# Reading a minibinder interface with a flavodoxin-like protein

The target is a flavodoxin-like domain-containing protein from Eubacteriales, possibly one domain of it: MRVLIAYASKTGNTEECANKIKGFMKTETVDLINLKKQSRVDLNQYDKVVIGTPLYMGQPARQFKSFLDKNASELMSKEMYLYVCGLARGQEGIDLLQKQVSPKLFDHASFVGQLGGDVHLQKLNPIYKWMMKKILAESKPNLGLMLEEIEKFASEIES

The starting design is a 90-residue minibinder: HLKDLTEEDREYLREMGREILEIENPVLAVFELMDLVEDYAYDITPKAKREMKEFAESAIEILKRQVSPDNEDAKELIEVAEERIKKLFG

The predicted pose of the binder on its target:
């Protein structure tokens, strides 16, 4: 089987998740595409499509939204998986994503995961740094990627 | 190699710019604008820099006029954005 992991990543967490998901997958051929660098993707060659995004103020990346909108009809014919990265852990992050995806596409997803993420303020551009300072001031924990959740997510794809 | 903006890029920027200017939360609007701008800020020709400067400055000025004087977070982020635009494009 062939799997696409399409991710929108600005700060690297969502890209790192994609790489780790691939690293836990043992039986399937996995291609990675960064949606901020490649806007057109031929889905015909893939049996499963994984789409990942960060959340900032409850909003997924524009490239994630555009990918879903542009490919909605074809995605309904594929096994589809969604993940989010960010400081809103667990079901909180999943619920925030659900508000931003059409109900039909969201319900079509075979599995949706929140995979953690962290922030290194000194490595961010000023806009992201400002945003992250506001989030951290609200007492959100900065705990990094959740490897157990990433491994679980990979096993759901291969199940 | 330095890249110019394509016509596809220009149409995308116009479409996304319109959508961003309609975002009700001004902090989110400024954040989304600057995320879009950063995607086109690197390895671009001087012509593309001027085009991006014009786009970014026009959009941020519209957002700035829409911000309530009481919204300190939006005012703060706009100042950060204006400084970033200057650094990116001169």
């Amino acid at each position: 089987m062939r799997v696409l992991i399409a991710y929108a990543s600005k700060t690297g967490n969502t890209e790192e998740c994609a790489n780790k998901i691939k690293g836990f997958m043992k039986t399937e051929t996995v291609d990675l595409i960064n949606l901020k660098k490649q806007s057109r993707v031929d889905l015909n060659q893939y049996d499963k499509v994984v789409i990942g995004t960060p959340l900032y103020m409850g909003q997924p990346a524009r490239q994630f939204k555009s990918f879903l909108d542009k490919n909605a009809s074809e995605l309904m014919s594929k096994e589809m998986y969604l993940y989010v990265c960010g400081l809103a852990r667990g079901q909180e992050g999943i619920d925030l994503l659900q508000k931003q995806v059409s109900p039909k596409l969201f319900d079509h997803a075979s599995f949706v995961g929140q995979l953690g993420g962290d922030v290194h303020l000194q490595k961010l551009n000023p806009i992201y740094k400002w945003m992250m300072k506001k989030i951290l001031a609200e007492s959100k924990p900065n705990l990094g990627l959740m490897l157990e959740e990433i491994e679980k997510f990979a096993s759901e794809i291969e199940s | 190699h330095l890249k110019d903006l394509t016509e596809e890029d220009r149409e995308y920027l116009r479409e996304m710019g319109r959508e961003i200017l309609e975002i009700e939360n001004p902090v989110l609007a400024v954040f989304e604008l600057m995320d879009l701008v950063e995607d086109y800020a690197y390895d671009i020709t001087p012509k593309a820099k001027r085009e991006m400067k014009e786009f970014a400055e026009s959009a941020i000025e519209i957002l700035k006029r829409q911000v309530s004087p009481d919204n300190e977070d939006a005012k703060e982020l706009i100042e950060v954005a204006e400084e970033r635009i200057k650094k990116l494009f001169g």

On the target, a helix presents the largely hydrophobic Pro126, Ile127, Tyr128, Trp130 and Met131, joined by loop residues Tyr56 and Met57. The site also includes polar Gln59, Gln63 and Asn125, and positively charged Lys10, Arg62 and Lys134. The binder meets this surface with its second and fourth helices.

All structures and binding effects here come from computation, not experiment. Every mutation is in the binder, and each variant is built on and compared with the reference, the best design so far.

## 1. Arg84Tyr

Arg84Tyr strengthens predicted binding and becomes the reference. In helix 4, arginine rests against target Pro126, while tyrosine also reaches Asn125, so its ring may cover this spot better. The gain comes despite the loss of three salt bridges from helix 2.

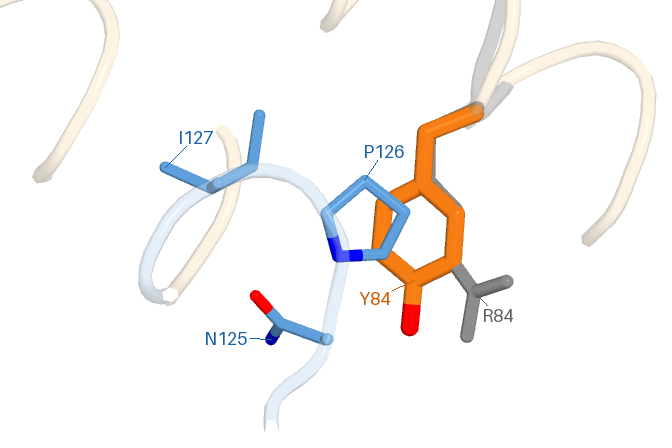
Arg84Tyr is shown with the old side chain in gray, the new in orange, and target Asn125, Pro126 and Ile127 in blue. Throughout, dashed lines are the polar contacts of just the one model drawn; the description keeps to bonds found in a majority of the models.

## 2. Glu32Leu + Glu38Ala

With Glu32Leu + Glu38Ala, predicted affinity is much lower. In helix 2, binder position 32 only grazes the target before and after, whereas Ala38 gives up a hydrogen bond to target Asn125. That bond is a plausible cause, though the pair does not separate the two effects.

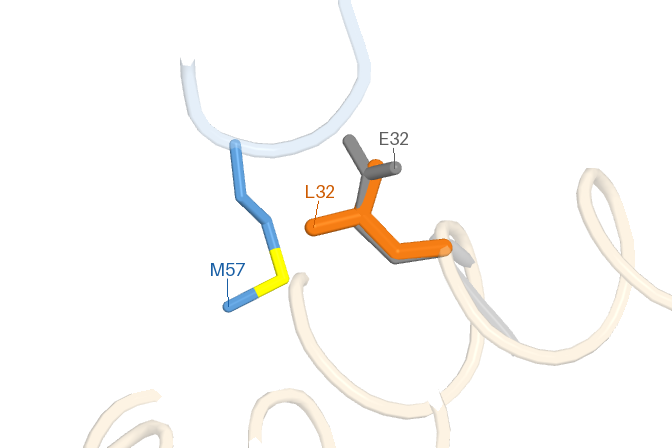
Glu32Leu appears beside target Met57, with the old binder overlaid on the new pose.

## 3. Val27Ile

Val27Ile leaves predicted binding about the same and is not kept. Both side chains reach from helix 2 to target Met57 and Trp130, so the extra carbon finds no new partner.

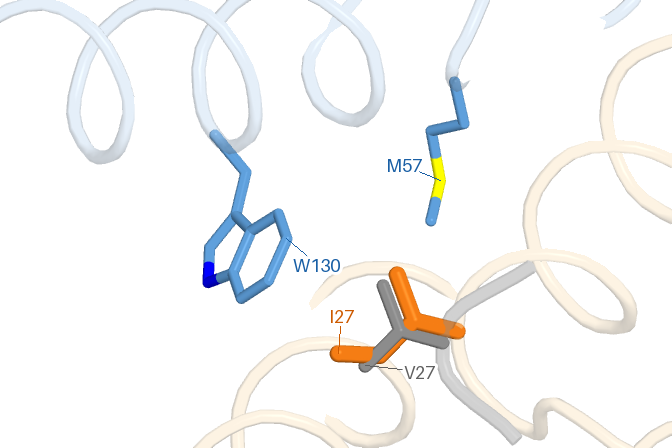
Val27Ile is shown with target Met57 and Trp130.

## 4. Asp35Glu + Leu77Ala

Predicted binding is much weaker for Asp35Glu + Leu77Ala. Binder Asp35, in helix 2, forms salt bridges with target Lys10 and Arg62 and a hydrogen bond with Tyr128. Of these partners, the longer glutamate keeps only Lys10, adding a bond to target Asn125. In helix 4, Ala77 retains target Trp130 but loses Ile127. The pose shifts, and either altered reach or lost bulk could be responsible.

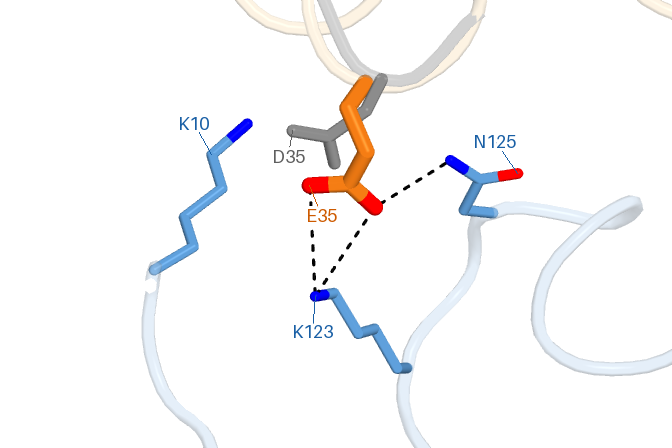
Asp35Glu appears with target Lys10, Lys123 and Asn125, with the old binder overlaid on the new pose.

## 5. Phe31Glu + Tyr84Glu

Phe31Glu + Tyr84Glu lowers predicted affinity. Binder Phe31, in helix 2, sits among target Tyr56, Ile127, Tyr128 and Met131. Glutamate loses Tyr56 but gains a salt bridge to target Lys10 and a hydrogen bond to Tyr128. These may not repay the cost of moving a charge from water into hydrophobic surroundings. Binder Glu84 also loses target Asn125.

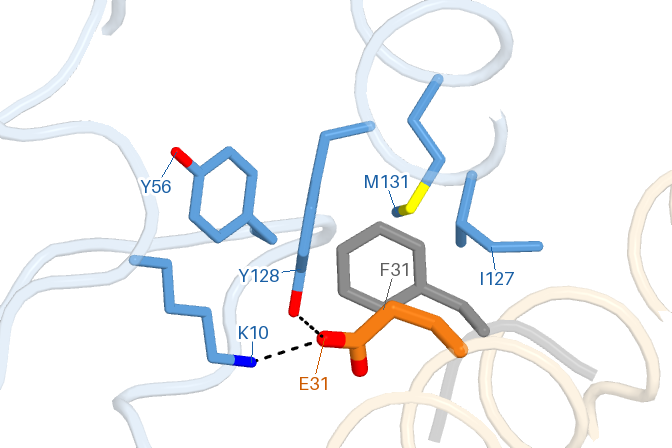
Phe31Glu is shown among target Lys10, Tyr56, Ile127, Tyr128 and Met131.

## 6. Phe31His + Leu77Ser

For Phe31His + Leu77Ser, predicted binding is weaker. Histidine keeps the phenylalanine's neighbors and adds a backbone hydrogen bond with target Asn125. Serine, however, only brushes target Ile127, where leucine lies against both Ile127 and Trp130. Binder Asp35 and Glu38 also lose hydrogen bonds. Reduced hydrophobic contact and disturbed polar bonds may both contribute.

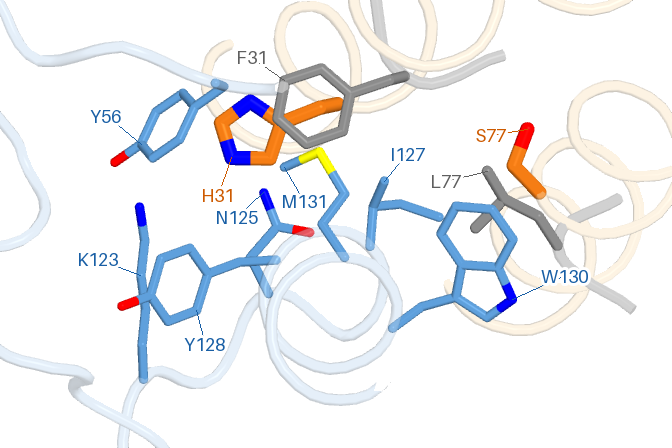
Phe31His + Leu77Ser appears with target residues including Tyr56, Asn125, Ile127 and Trp130.

## 7. Phe31Met + Val80Ile

Predicted affinity is higher with Phe31Met + Val80Ile, and both mutations enter the reference. Flexible methionine trades target Tyr56 for Met57 while keeping Ile127, Tyr128 and Met131. In helix 4, isoleucine spans target Pro126 and Trp130, where valine meets only Pro126. Binder Asp35 stays against target Tyr128 without its hydrogen bond. A closer hydrophobic fit seems likely, but neither mutation can be credited alone.

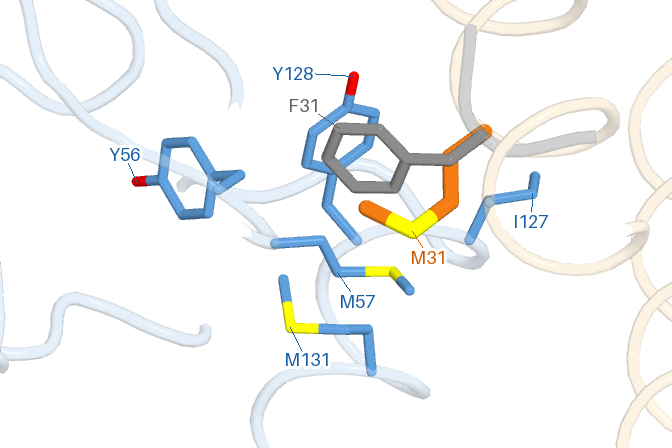
Phe31Met is shown among target Tyr56, Met57, Ile127, Tyr128 and Met131.

## 8. Val27Ile

On the updated reference, Val27Ile again makes no appreciable difference to predicted affinity, so valine stays. Contacts with target Met57 and Trp130 persist, and binder Val30 now meets target Ile127. An added contact does not always improve the prediction.

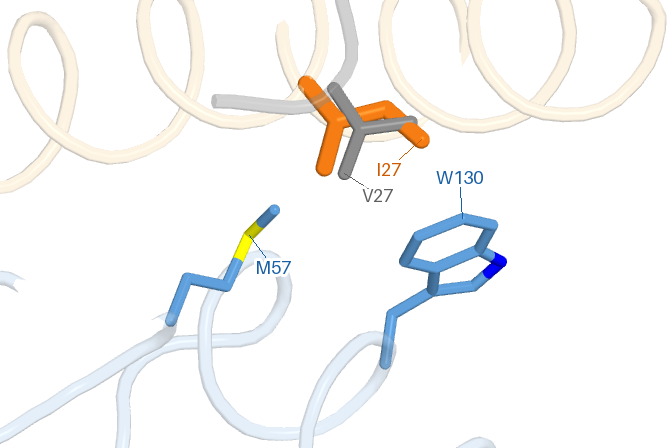
Val27Ile appears beside target Met57 and Trp130.

## 9. Glu32Asp + Asp35Phe

Glu32Asp + Asp35Phe makes predicted binding much weaker. Binder Asp32 has no lasting contact, though glutamate has little to lose there. Binder Phe35 leans on target Lys10 but gives up the salt bridges to Lys10 and Arg62 and the contact with Tyr128. Removing the partner of two positive charges is the likelier explanation. Binder Tyr12 also loses its hydrogen bond to target Arg62.

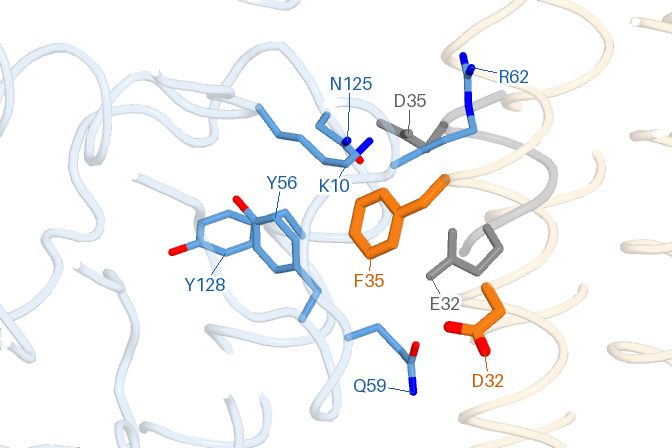
Glu32Asp + Asp35Phe is shown with target residues including Lys10, Gln59, Arg62 and Tyr128.

## 10. Ile80Ala

Predicted affinity drops with Ile80Ala. Alanine loses target Pro126 and Trp130 and merely skims Ile127. Because this mutation comes alone, it gives direct support to the idea that hydrophobic bulk is useful at binder position 80.

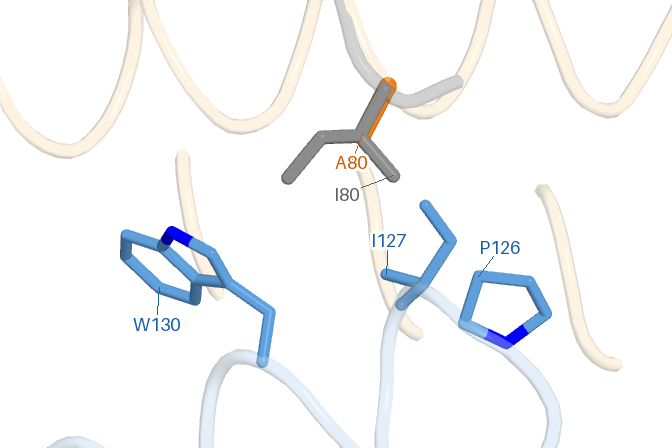
Ile80Ala appears with target Pro126, Ile127 and Trp130.

## 11. Glu32Leu + Ala81Met

Predicted binding is essentially unchanged by Glu32Leu + Ala81Met, and neither is kept. Leucine settles against target Gln59, while methionine in helix 4 makes as little contact with target Ile127 as alanine does. Tolerance of Glu32Leu here points toward Glu38Ala as the problem in variant 2, although the reference differs.

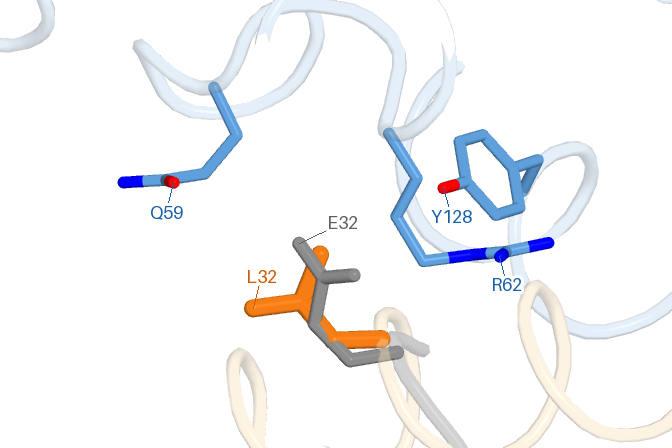
Glu32Leu is shown with target Gln59, Arg62 and Tyr128.

## 12. Asp73Leu + Ala81Tyr

Asp73Leu + Ala81Tyr gives much lower predicted affinity. In helix 4, leucine preserves the aspartate's contact with target Trp130 but cannot form its salt bridge to Lys134. Binder Tyr81 finds no stable partner on the target, and binder Leu28 loses target Met57. The missing charge pair is a reasonable suspect, but the bulky tyrosine may also matter.

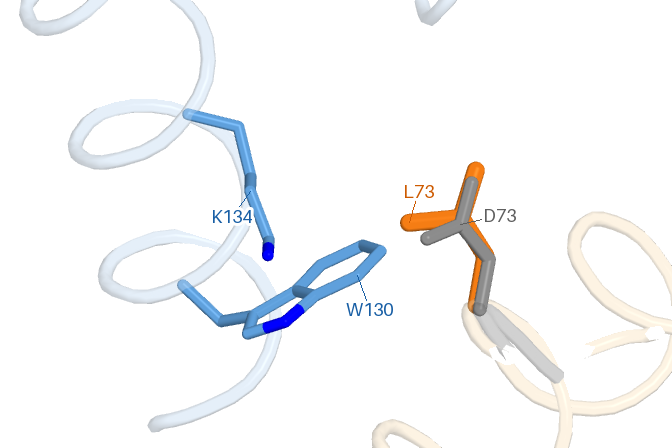
Asp73Leu appears with target Trp130 and Lys134, with the old binder overlaid on the new pose.

## 13. Asp35Ala + Glu76Gln

With Asp35Ala + Glu76Gln, predicted binding is far weaker. In the reference, binder Asp35 pairs with target Lys10 and Arg62, and Glu76 in helix 4 hydrogen-bonds to target Trp130. The variant cannot be placed reliably on the target, so its contacts offer no explanation. Chemistry alone tells us that alanine cannot make the aspartate's salt bridges.

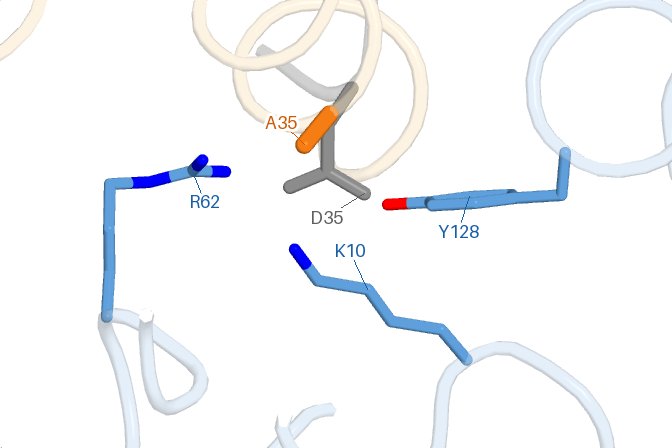
Asp35Ala is shown with target Lys10, Arg62 and Tyr128.

## 14. Leu28Ile + Glu76Lys

Leu28Ile + Glu76Lys raises predicted affinity and becomes the reference. In helix 2, isoleucine keeps the leucine's contacts with target Met57 and Gln59. Lysine remains against target Trp130 without the glutamate's hydrogen bond.

Elsewhere, binder Val30, Met31 and Asp73 gain close contact with target Ile127, Tyr56 and Lys134, respectively, while binder Val27 leaves target Met57 and Trp130. The mutated residues' own contacts do not explain the gain, which may come from this wider resettling.

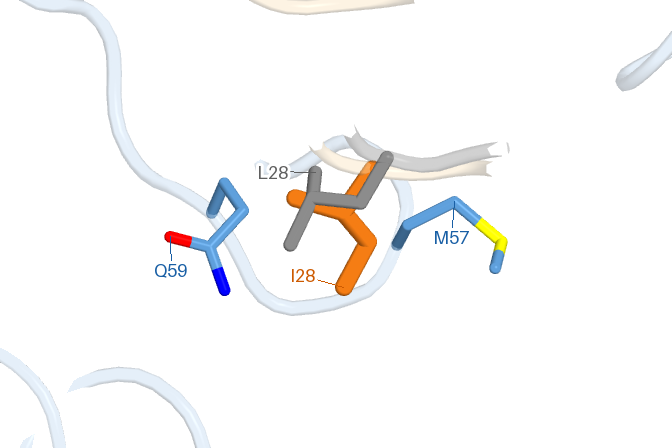
Leu28Ile appears beside target Met57 and Gln59.

## 15. Glu38Ser

Glu38Ser weakens predicted binding. Glutamate hydrogen-bonds to target Asn125, which the shorter serine scarcely reaches. Binder Val30 and Met31 also lose target Ile127 and Tyr56, respectively. Together with variant 2, this suggests that position 38 needs length as well as polarity.

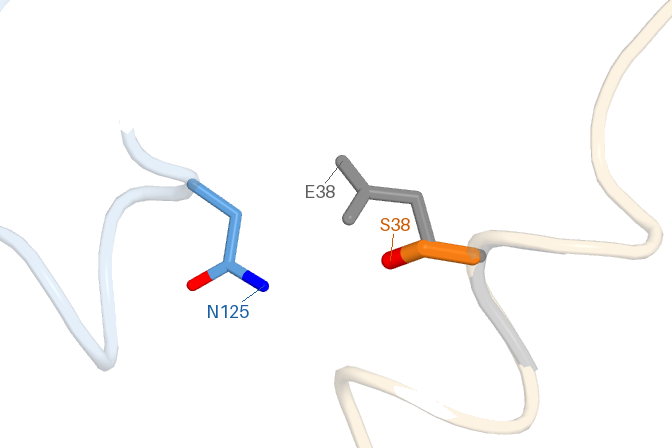
Glu38Ser is shown with target Asn125.

## 16. Asp73Met

Predicted affinity is much lower with Asp73Met. Methionine lies against target Trp130 and Lys134 and adds Met131, but the salt bridge to Lys134 is gone. Binder Val30 and Met31 lose the same contacts as in variant 15. As with leucine in variant 12, hydrophobic contact seems a poor substitute for the charge.

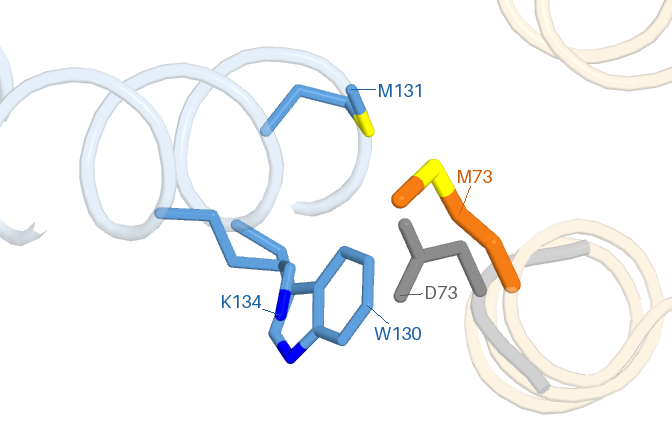
Asp73Met appears with target Trp130, Met131 and Lys134.

## 17. Glu32Arg

Glu32Arg results in weaker predicted binding. Glutamate makes only glancing contact with target Gln59 and Arg62. Arginine gains a hydrogen bond to Gln59 but brings its positive charge near target Lys65, and repulsion probably outweighs the new bond.

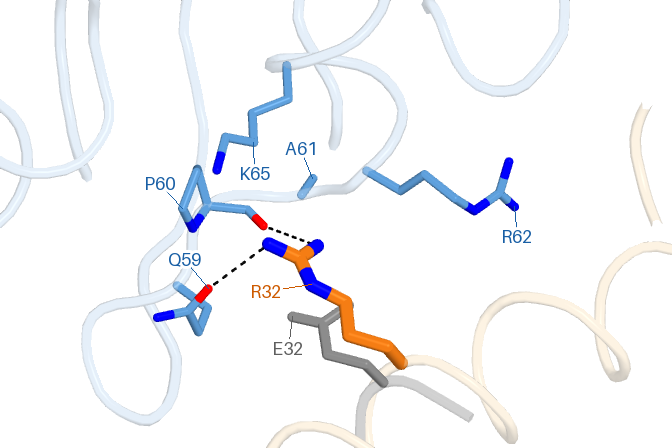
Glu32Arg is shown with target residues including Gln59, Arg62 and Lys65.

## The final design and what the target favors

The best design is variant 14, carrying Leu28Ile + Phe31Met + Glu76Lys + Val80Ile + Arg84Tyr. Its predicted binding is much stronger than the starting design's, and its interface is modelled with confidence.

Final sequence: HLKDLTEEDREYLREMGREILEIENPVIAVMELMDLVEDYAYDITPKAKREMKEFAESAIEILKRQVSPDNEDAKKLIEIAEEYIKKLFG

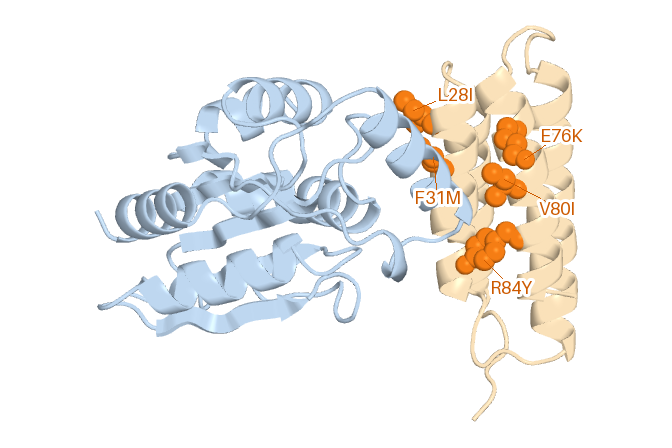
The final complex shows the target in pale blue, the binder in pale orange, and side chains that differ from the start as orange spheres.

The predictions favor a hydrophobic center. Binder Met31 sits among target Tyr56, Met57, Ile127, Tyr128 and Met131, with binder Ile28 also covering Met57. Binder Leu77, Ile80 and the aromatic Tyr84 cover the target surface from Asn125 to Met131. Single mutations support Ile80 and Tyr84, while the evidence for Ile28, Met31, Lys76 and Leu77 comes only from pairs.

Around that center, they favor precisely placed acids: binder Asp35 for target Lys10 and Arg62, binder Asp73 for target Lys134, and the longer binder Glu38 for target Asn125. Every replacement of Asp35, even glutamate, gives much weaker predicted binding, though each comes with a second mutation.

The predictions argue against removing these acids, shrinking the central hydrophobic side chains to alanine or making them polar, and placing a positive charge at binder position 32. Extra bulk at binder positions 27 and 81 shows no predicted benefit.